User: What surface does this nanobody cover on its target, a DUF1853 family protein from Flavobacteriia?

Target: MDFKTKVIQKRYDGYLATSSLWLNQPIFGLHQFKIDSLSHKIDVLLDDKIRLGKYIERFVSNHLATKNNIKIVAENNQILKEKRTLGELDCLLLKDDKPIHLEIIYKFYLYDDSVGSNEIEHFIGPNRKDALIEKITKLKDKQLPLLYSEACKPYLNQYKINLEEVQQQVLFKAQLFLPYSNQDIDFQILNKDCVQGYYIQLKELKEFTDFKFYIPTKKDWLITPHEQVNWIEFTEFKRVLDEFVSRKFSPLVWIKSKKGNLTKGFVVWWV

Starting nanobody: DVQLQASGGGSVQAGGSLRLSCVASQNLDYFYNVGWYRQVPGSQRERVALIANDITHYAGSVEGRFTISRDNAKNSIYLQMNNLKPEDSAVYYCRALSEDIYWGQGTQVTVSS

Reply: It covers a helical patch of the target running from Lys140 to Tyr148, the stretch from Glu164 to Gln169, a loop around His31, and the strand residue Lys98. The binder's CDR1 meets His31, CDR2 lies against the helical patch, CDR3 reaches Gln167 and Lys98, and framework residues Tyr37 and Arg47 hold Glu164. Numbering is sequential along each chain, not an antibody scheme. All structures and binding outcomes here are computed, not measured, and may be mistaken.

User: Is the variant with p.Tyr32Lys, p.Arg95Phe, p.Leu97Arg and p.Ser98Gly predicted to bind more strongly?

Reply: No, it appears far weaker. Originally, binder Tyr32 rests against target His31, Gln167 and Gln169, Arg95 hydrogen-bonds to the backbone of target Glu164, and Leu97 and Ser98 engage target Gln167. The variant cannot be placed reliably, so its contacts are unknown and no single change can be blamed. The starting design remains the incumbent.

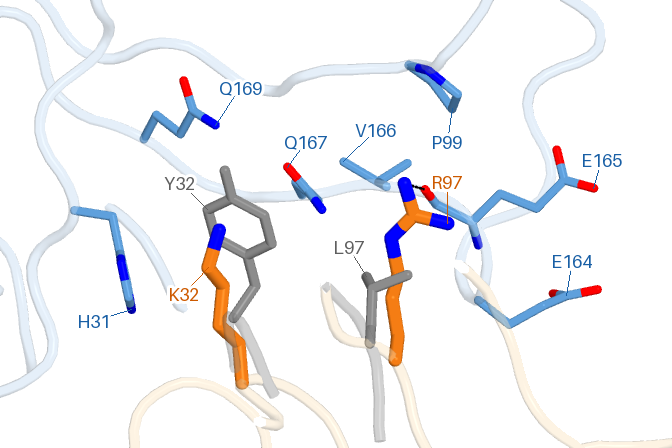
The binder's p.Leu97Arg and p.Tyr32Lys near target His31, Gln167 and Gln169, with old side chains gray, new ones orange and target residues blue. Only one of the repeated predictions is pictured each time, with dashes for its possible hydrogen bonds; the text goes by what most predictions agree on, which may be fewer bonds.

User: What consequence does p.Asn53Val have for predicted binding?

Reply: Binding becomes stronger in the model. In CDR2, Asn53 touches target Leu144 and hydrogen-bonds to Gln168. Valine gives up that bond but nestles against target Leu30, Lys140 and Leu144, where a small nonpolar group probably suits the leucines and the lysine's hydrocarbon stem. Although binder Phe31 loses its backbone bond to target His31, this variant becomes the incumbent.

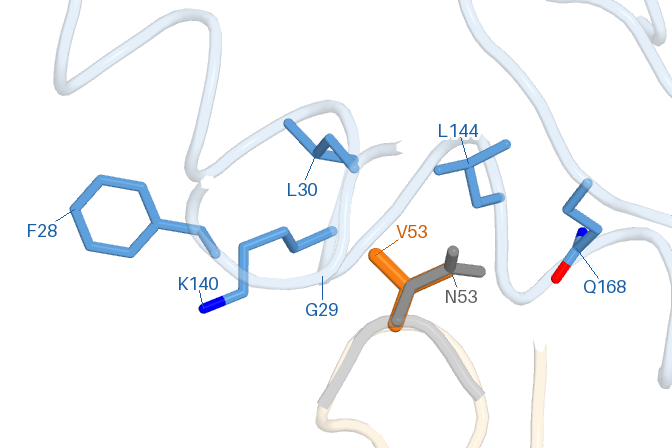
The binder's p.Asn53Val among target Leu30, Lys140, Leu144 and Gln168.

User: If the incumbent acquires p.Val53Leu, p.Arg95Tyr, p.Asp100Glu and p.Ile101Thr, which direction would binding move?

Reply: Sharply downward, by prediction. Leu53 keeps target Leu144 but trades Leu30 and Lys140 for Gly29 and Gln168. Glu100 preserves the salt bridge to target Lys98, and position 101 stays peripheral. Tyr95 still bonds to the backbone of target Glu164, yet binder Tyr37 and Arg47 lose their hydrogen bond and salt bridge to that glutamate, which may explain the decline.

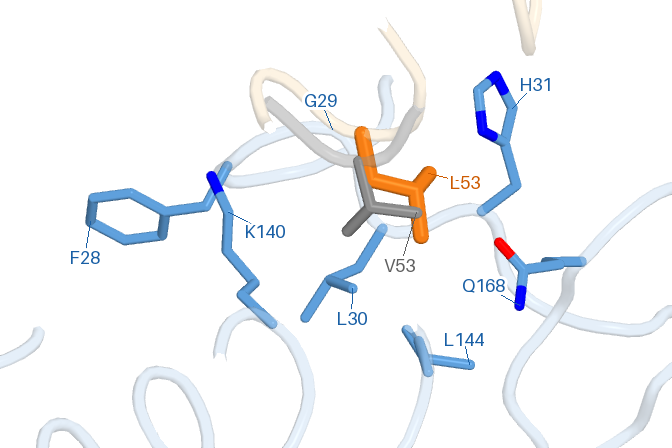
The binder's p.Val53Leu near target Gly29, Leu30, Leu144 and Gln168.

User: Does combining p.Tyr32Trp, p.Asn33Phe, p.Leu97Gly and p.Ile101Val hurt predicted binding?

Reply: Yes, it is predicted to hurt badly, and no dependable binding geometry emerges. Binder Asn33, which hydrogen-bonds to target Tyr148 in the incumbent, and Tyr32 both grow bulkier, while glycine removes the side chain lying against target Gln167. Crowding and lost contact are plausible but unconfirmed causes.

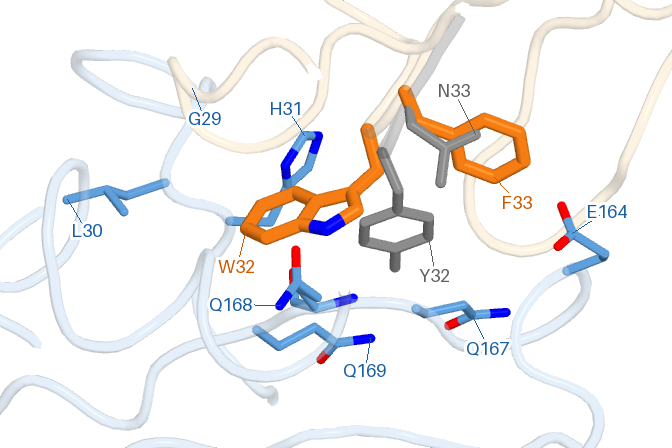
The binder's p.Tyr32Trp and p.Asn33Phe, overlaid on the incumbent's pose near target His31, Gln167 and Gln169.

User: If p.Val53Thr, p.Thr56Pro, p.Glu99Asp and p.Asp100Asn were made, would you expect a stronger or weaker binder?

Reply: Stronger, by prediction, and all four carry forward into the new incumbent. The contacts do not explain why. Thr53 keeps only target Leu144, Asp99 retains the backbone bond to target Lys98, and Asn100 gives up the salt bridge there. Position 56 has no consistent target contact before or after. Proline might stiffen CDR2, but its contribution is not isolated.

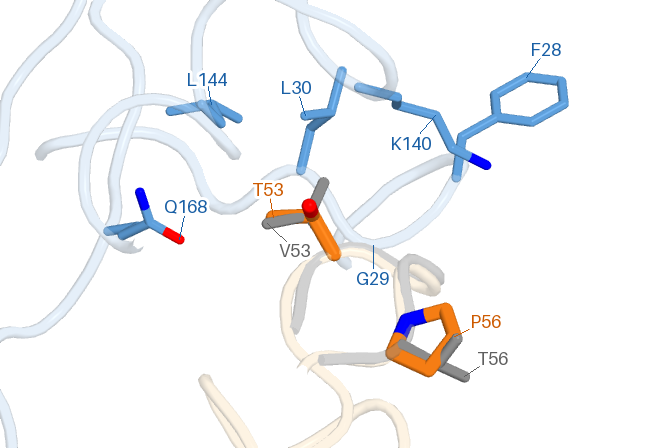
The binder's p.Val53Thr and p.Thr56Pro, with target Leu30, Lys140 and Leu144.

User: Characterise the predicted binding outcome of p.Tyr32Arg, p.Asp54Thr, p.Leu97Met and p.Asp99Phe.

Reply: Severely impaired binding is predicted, with no trustworthy placement on the target. Threonine cannot reproduce the salt bridge from binder Asp54 to target Lys140, and the aromatic ring at 32 is gone. The residues meeting target Gln167 and Lys98 change too, so the cause stays unresolved.

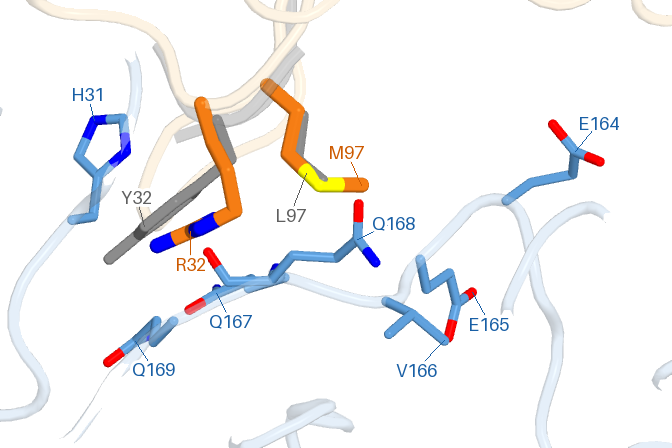
The binder's p.Tyr32Arg and p.Leu97Met, overlaid on the incumbent's pose near target His31 and Gln167.

User: Is the p.Asp29Glu variant predicted to bind more strongly?

Reply: No, it appears comparable, and the incumbent stays. In CDR1, Asp29 makes a backbone hydrogen bond to target His31, whereas Glu29 only grazes His31 and Pro26. Binder Ile55 also slips away from target Pro145. Neither contact seems essential.

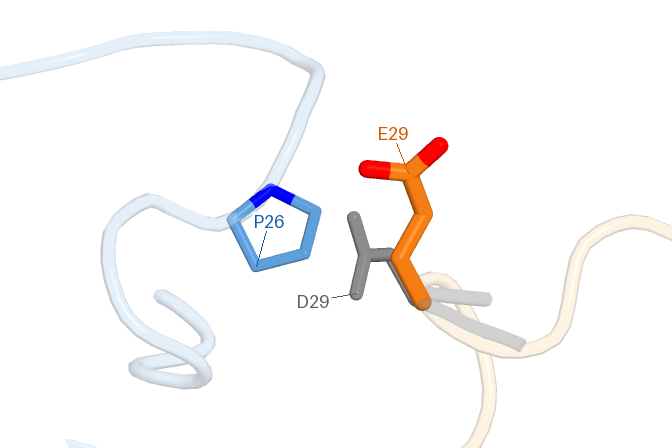
The binder's p.Asp29Glu beside target Pro26.

User: What consequence does p.Tyr32Phe have for predicted binding?

Reply: Essentially none in the model, so tyrosine stays. Phenylalanine lies against the same target residues, His31, Gln167 and Gln169, but lacks the hydroxyl that hydrogen-bonds to Gln169. That suggests the ring does most of the work.

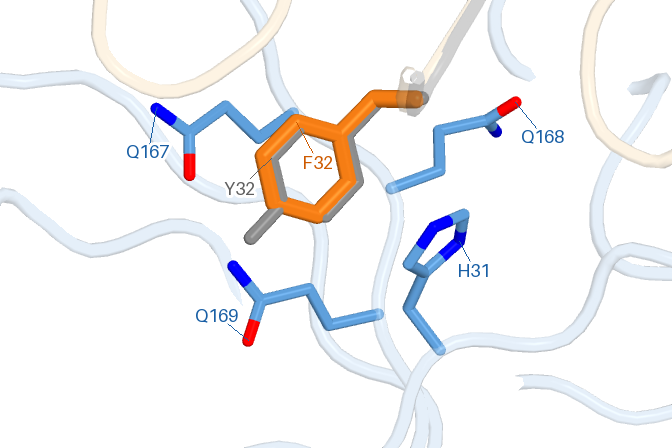
The binder's p.Tyr32Phe against target His31, Gln167 and Gln169.

User: Suppose the incumbent acquires p.Tyr30Leu, p.Phe31Ser, p.Leu50Met and p.Arg95Tyr. Which way would binding move?

Reply: Steeply downward, the prediction says. Leu30 picks up target Pro26, position 31 remains marginal, and Met50 preserves leucine's contact with target Tyr148. Tyr95, however, loses arginine's backbone bond to target Glu164, while binder Tyr37 loses its hydrogen bond and Arg47 its close contact there. A disturbed Glu164 site is again a likely contributor.

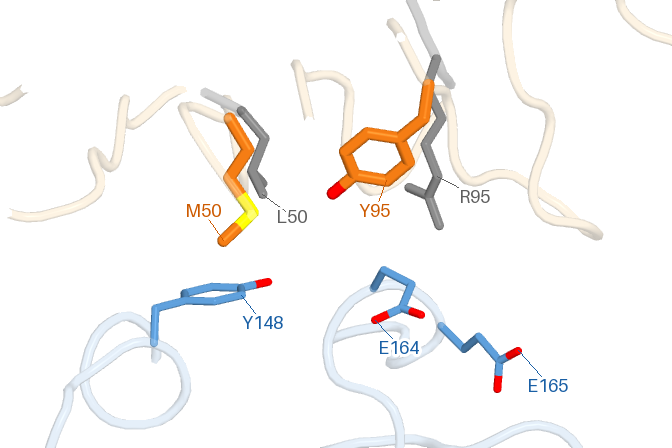
The binder's p.Arg95Tyr and p.Leu50Met near target Tyr148, Glu164 and Glu165.

User: Does the combination of p.Asp29Glu, p.Ile55Thr, p.Leu97Met and p.Asp99Ser hurt predicted binding?

Reply: Yes, a large loss is predicted, and the complex is too uncertain to read contacts from. Glu29 is tolerated alone, so suspicion falls on replacing binder Ile55 against target Pro145, Leu97 against Gln167, or Asp99 beside Lys98, or on their combined effect.

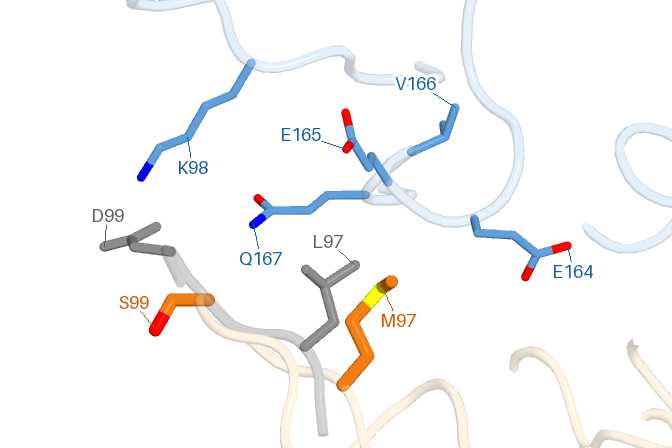
The binder's p.Leu97Met and p.Asp99Ser near target Lys98 and Gln167.

User: If p.Ser98Leu were made, would you call the predicted result stronger or weaker?

Reply: Neither; predicted binding is comparable, and serine stays. This CDR3 position hydrogen-bonds to target Gln167 through its backbone, which leucine does equally, so the side chain probably matters little. Binder Tyr30 gains contacts with target Gln25 and His31 without evident benefit.

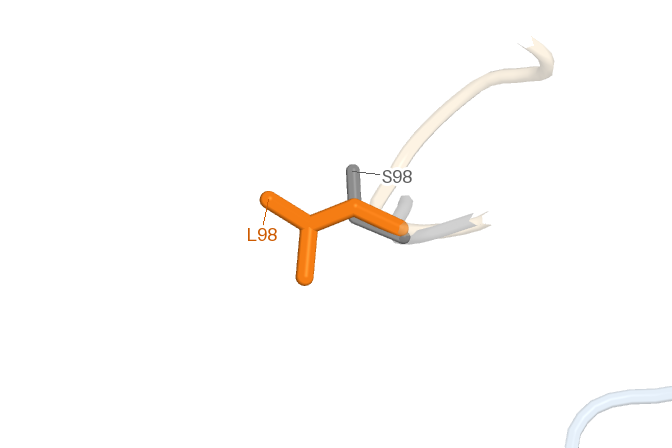
The binder's p.Ser98Leu, with no target residue near enough to be drawn.

User: Characterise the predicted outcome of p.Tyr30Arg, p.His57Lys, p.Ser98Thr and p.Asp99Glu.

Reply: Predicted binding is greatly impaired. Position 30 stays marginal, and 98 and 99 keep their backbone bonds. But binder His57 sits against target Pro145 and Tyr148, which Lys57 merely brushes. Binder Ala52 also loses Tyr148, Asp54 its salt bridge to Lys140, and Arg47 its close contact with Glu164. Removing the histidine ring may loosen CDR2, though that change is not isolated.

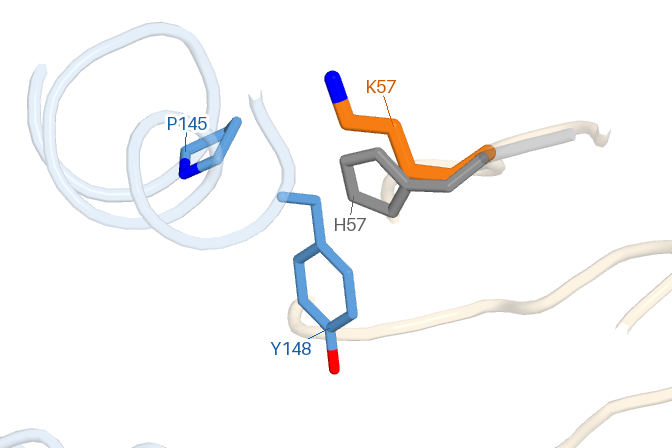
The binder's p.His57Lys beside target Pro145 and Tyr148.

User: Is the variant with p.Tyr32Phe, p.Leu50Met, p.Arg95Tyr and p.Ser98Leu predicted to bind more strongly?

Reply: No, it appears weaker. Phe32 and Leu98 behave much as they do alone, where each is neutral, and Met50 keeps target Tyr148. Tyr95 bonds to the backbone of target Glu164, but binder Tyr37 loses its hold on that residue. Position 95 is the likeliest cause, although methionine cannot be excluded.

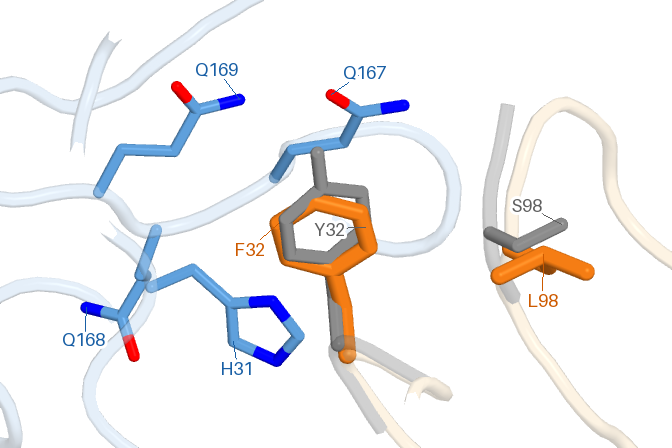
The binder's p.Tyr32Phe and p.Ser98Leu near target His31, Gln167 and Gln169.

User: What consequence do p.Asp29Ser, p.Tyr32Arg, p.Asn33Gln and p.Ile101Trp have for predicted binding?

Reply: Modelled binding becomes much weaker, and no credible docked arrangement results. Binder Asn33 and Ile101 only skim the target in the incumbent, so enlarging them could cause crowding. Tyr32 makes the broadest contact of the four, and losing its ring is another candidate.

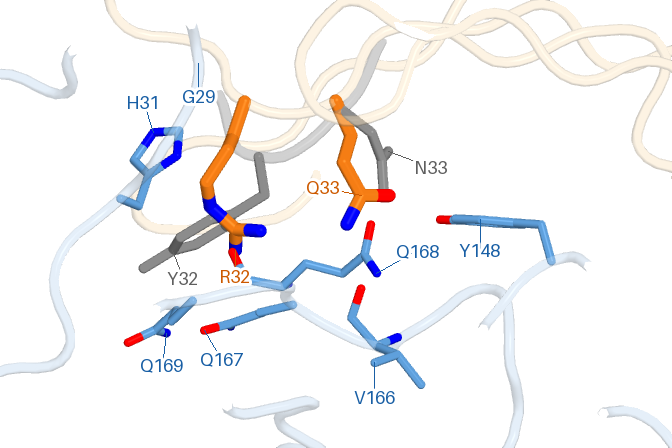
The binder's p.Tyr32Arg and p.Asn33Gln, overlaid on the incumbent's pose near target His31, Tyr148 and Gln167.

User: If the incumbent acquires p.Phe31Ile, p.Ile55Met, p.Asp99Ser and p.Asn100Ser, which direction would binding move?

Reply: Far downward, according to the prediction. Ile31 gains a backbone bond to target His31 as binder Asp29 loses its own. Met55 has only glancing contact with target Pro145, which isoleucine sits against. Ser99 keeps the backbone bond to target Lys98 but drops a negative charge near it, and position 100 stays marginal. These modest shifts do not clearly account for so large a fall.

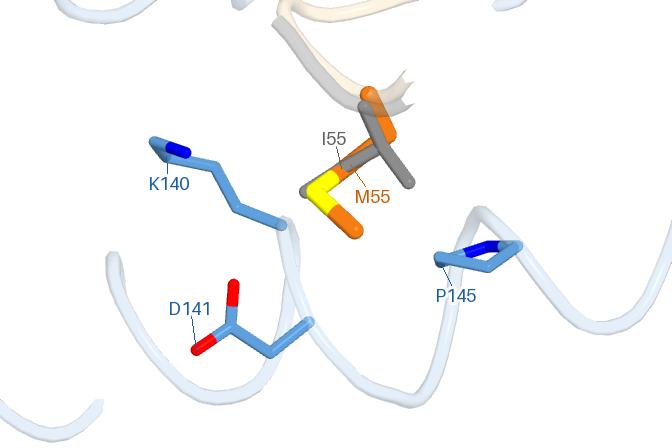
The binder's p.Ile55Met near target Lys140, Asp141 and Pro145.

User: Does p.Tyr32Arg alone hurt predicted binding?

Reply: Yes, the predicted damage is large. Arginine still lies against target His31 and Gln167, and even hydrogen-bonds to Gln167, but it loses Gln169 entirely. Since phenylalanine is tolerated, the site probably favors a ring spanning all three over a flexible, charged chain. This change could by itself explain the earlier losses in variants containing it.

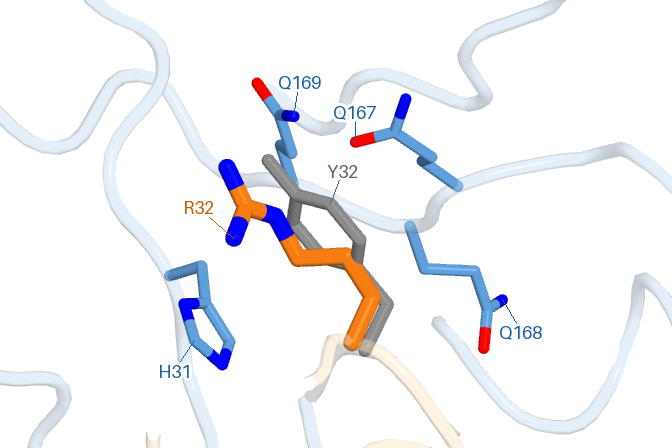
The binder's p.Tyr32Arg among target His31, Gln167 and Gln169.

User: If p.Arg95Ile were made, would you expect a stronger or weaker binder?

Reply: Much weaker, by prediction. Arginine hydrogen-bonds to the backbone of target Glu164, whereas isoleucine makes no lasting target contact. Binder Tyr37 loses its hydrogen bond to Glu164 and Arg47 its close contact, and new nonpolar contacts from Leu97 and Ile101 do not compensate. Tyrosine at 95 also accompanies loss of the Tyr37 bond, so arginine's reach and positive charge probably help organise this acidic site.

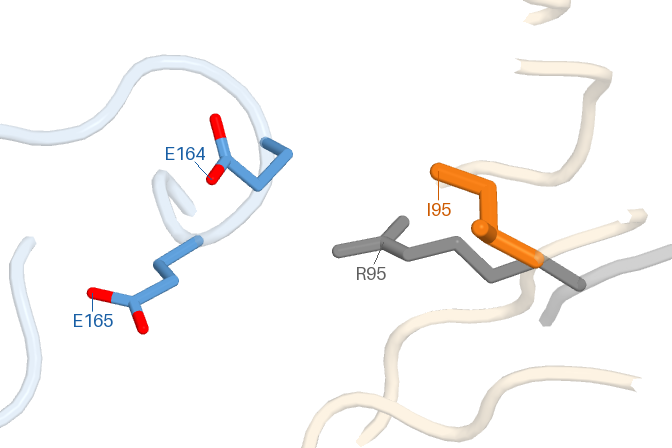
The binder's p.Arg95Ile near target Glu164 and Glu165.

User: Which design comes out best, and what does this target want from a binder?

Reply: The best carries p.Asn53Thr, p.Thr56Pro, p.Glu99Asp and p.Asp100Asn relative to the start. It is predicted to bind more strongly than the starting design, with a confidently modelled interface.

Final nanobody: DVQLQASGGGSVQAGGSLRLSCVASQNLDYFYNVGWYRQVPGSQRERVALIATDIPHYAGSVEGRFTISRDNAKNSIYLQMNNLKPEDSAVYYCRALSDNIYWGQGTQVTVSS

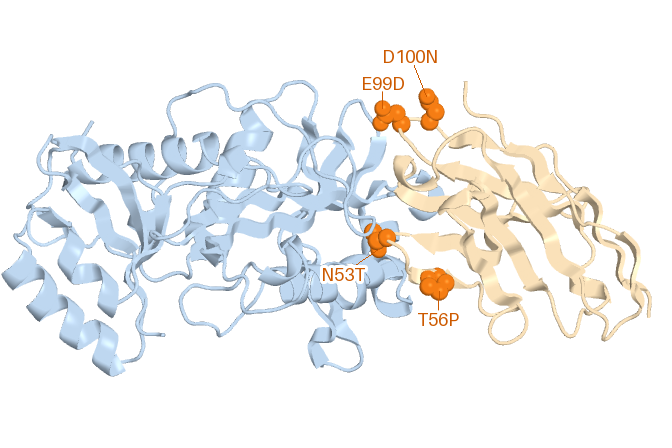
The whole final complex, with the target pale blue, the binder pale orange and side chains that differ from the start as orange spheres.

The predictions favor an aromatic ring at binder position 32, tyrosine or phenylalanine, across target His31, Gln167 and Gln169. They favor arginine at 95, with Tyr37 and Arg47 gathered around target Glu164. At 53 they favor a small branched residue against target Leu144: valine improves on asparagine, and threonine appears in the best combination.

With less direct evidence, they favor keeping binder Asp54 opposite target Lys140, Leu50, Ala52, Ile55 and His57 over target Pro145 and Tyr148, and Leu97 against target Gln167. Binder positions 98 and 99 bond through their backbones, and 98 accepts serine or leucine. The clearest things to avoid are arginine at 32 and replacing Arg95, since contacts gained in those variants do not make up for the predicted loss.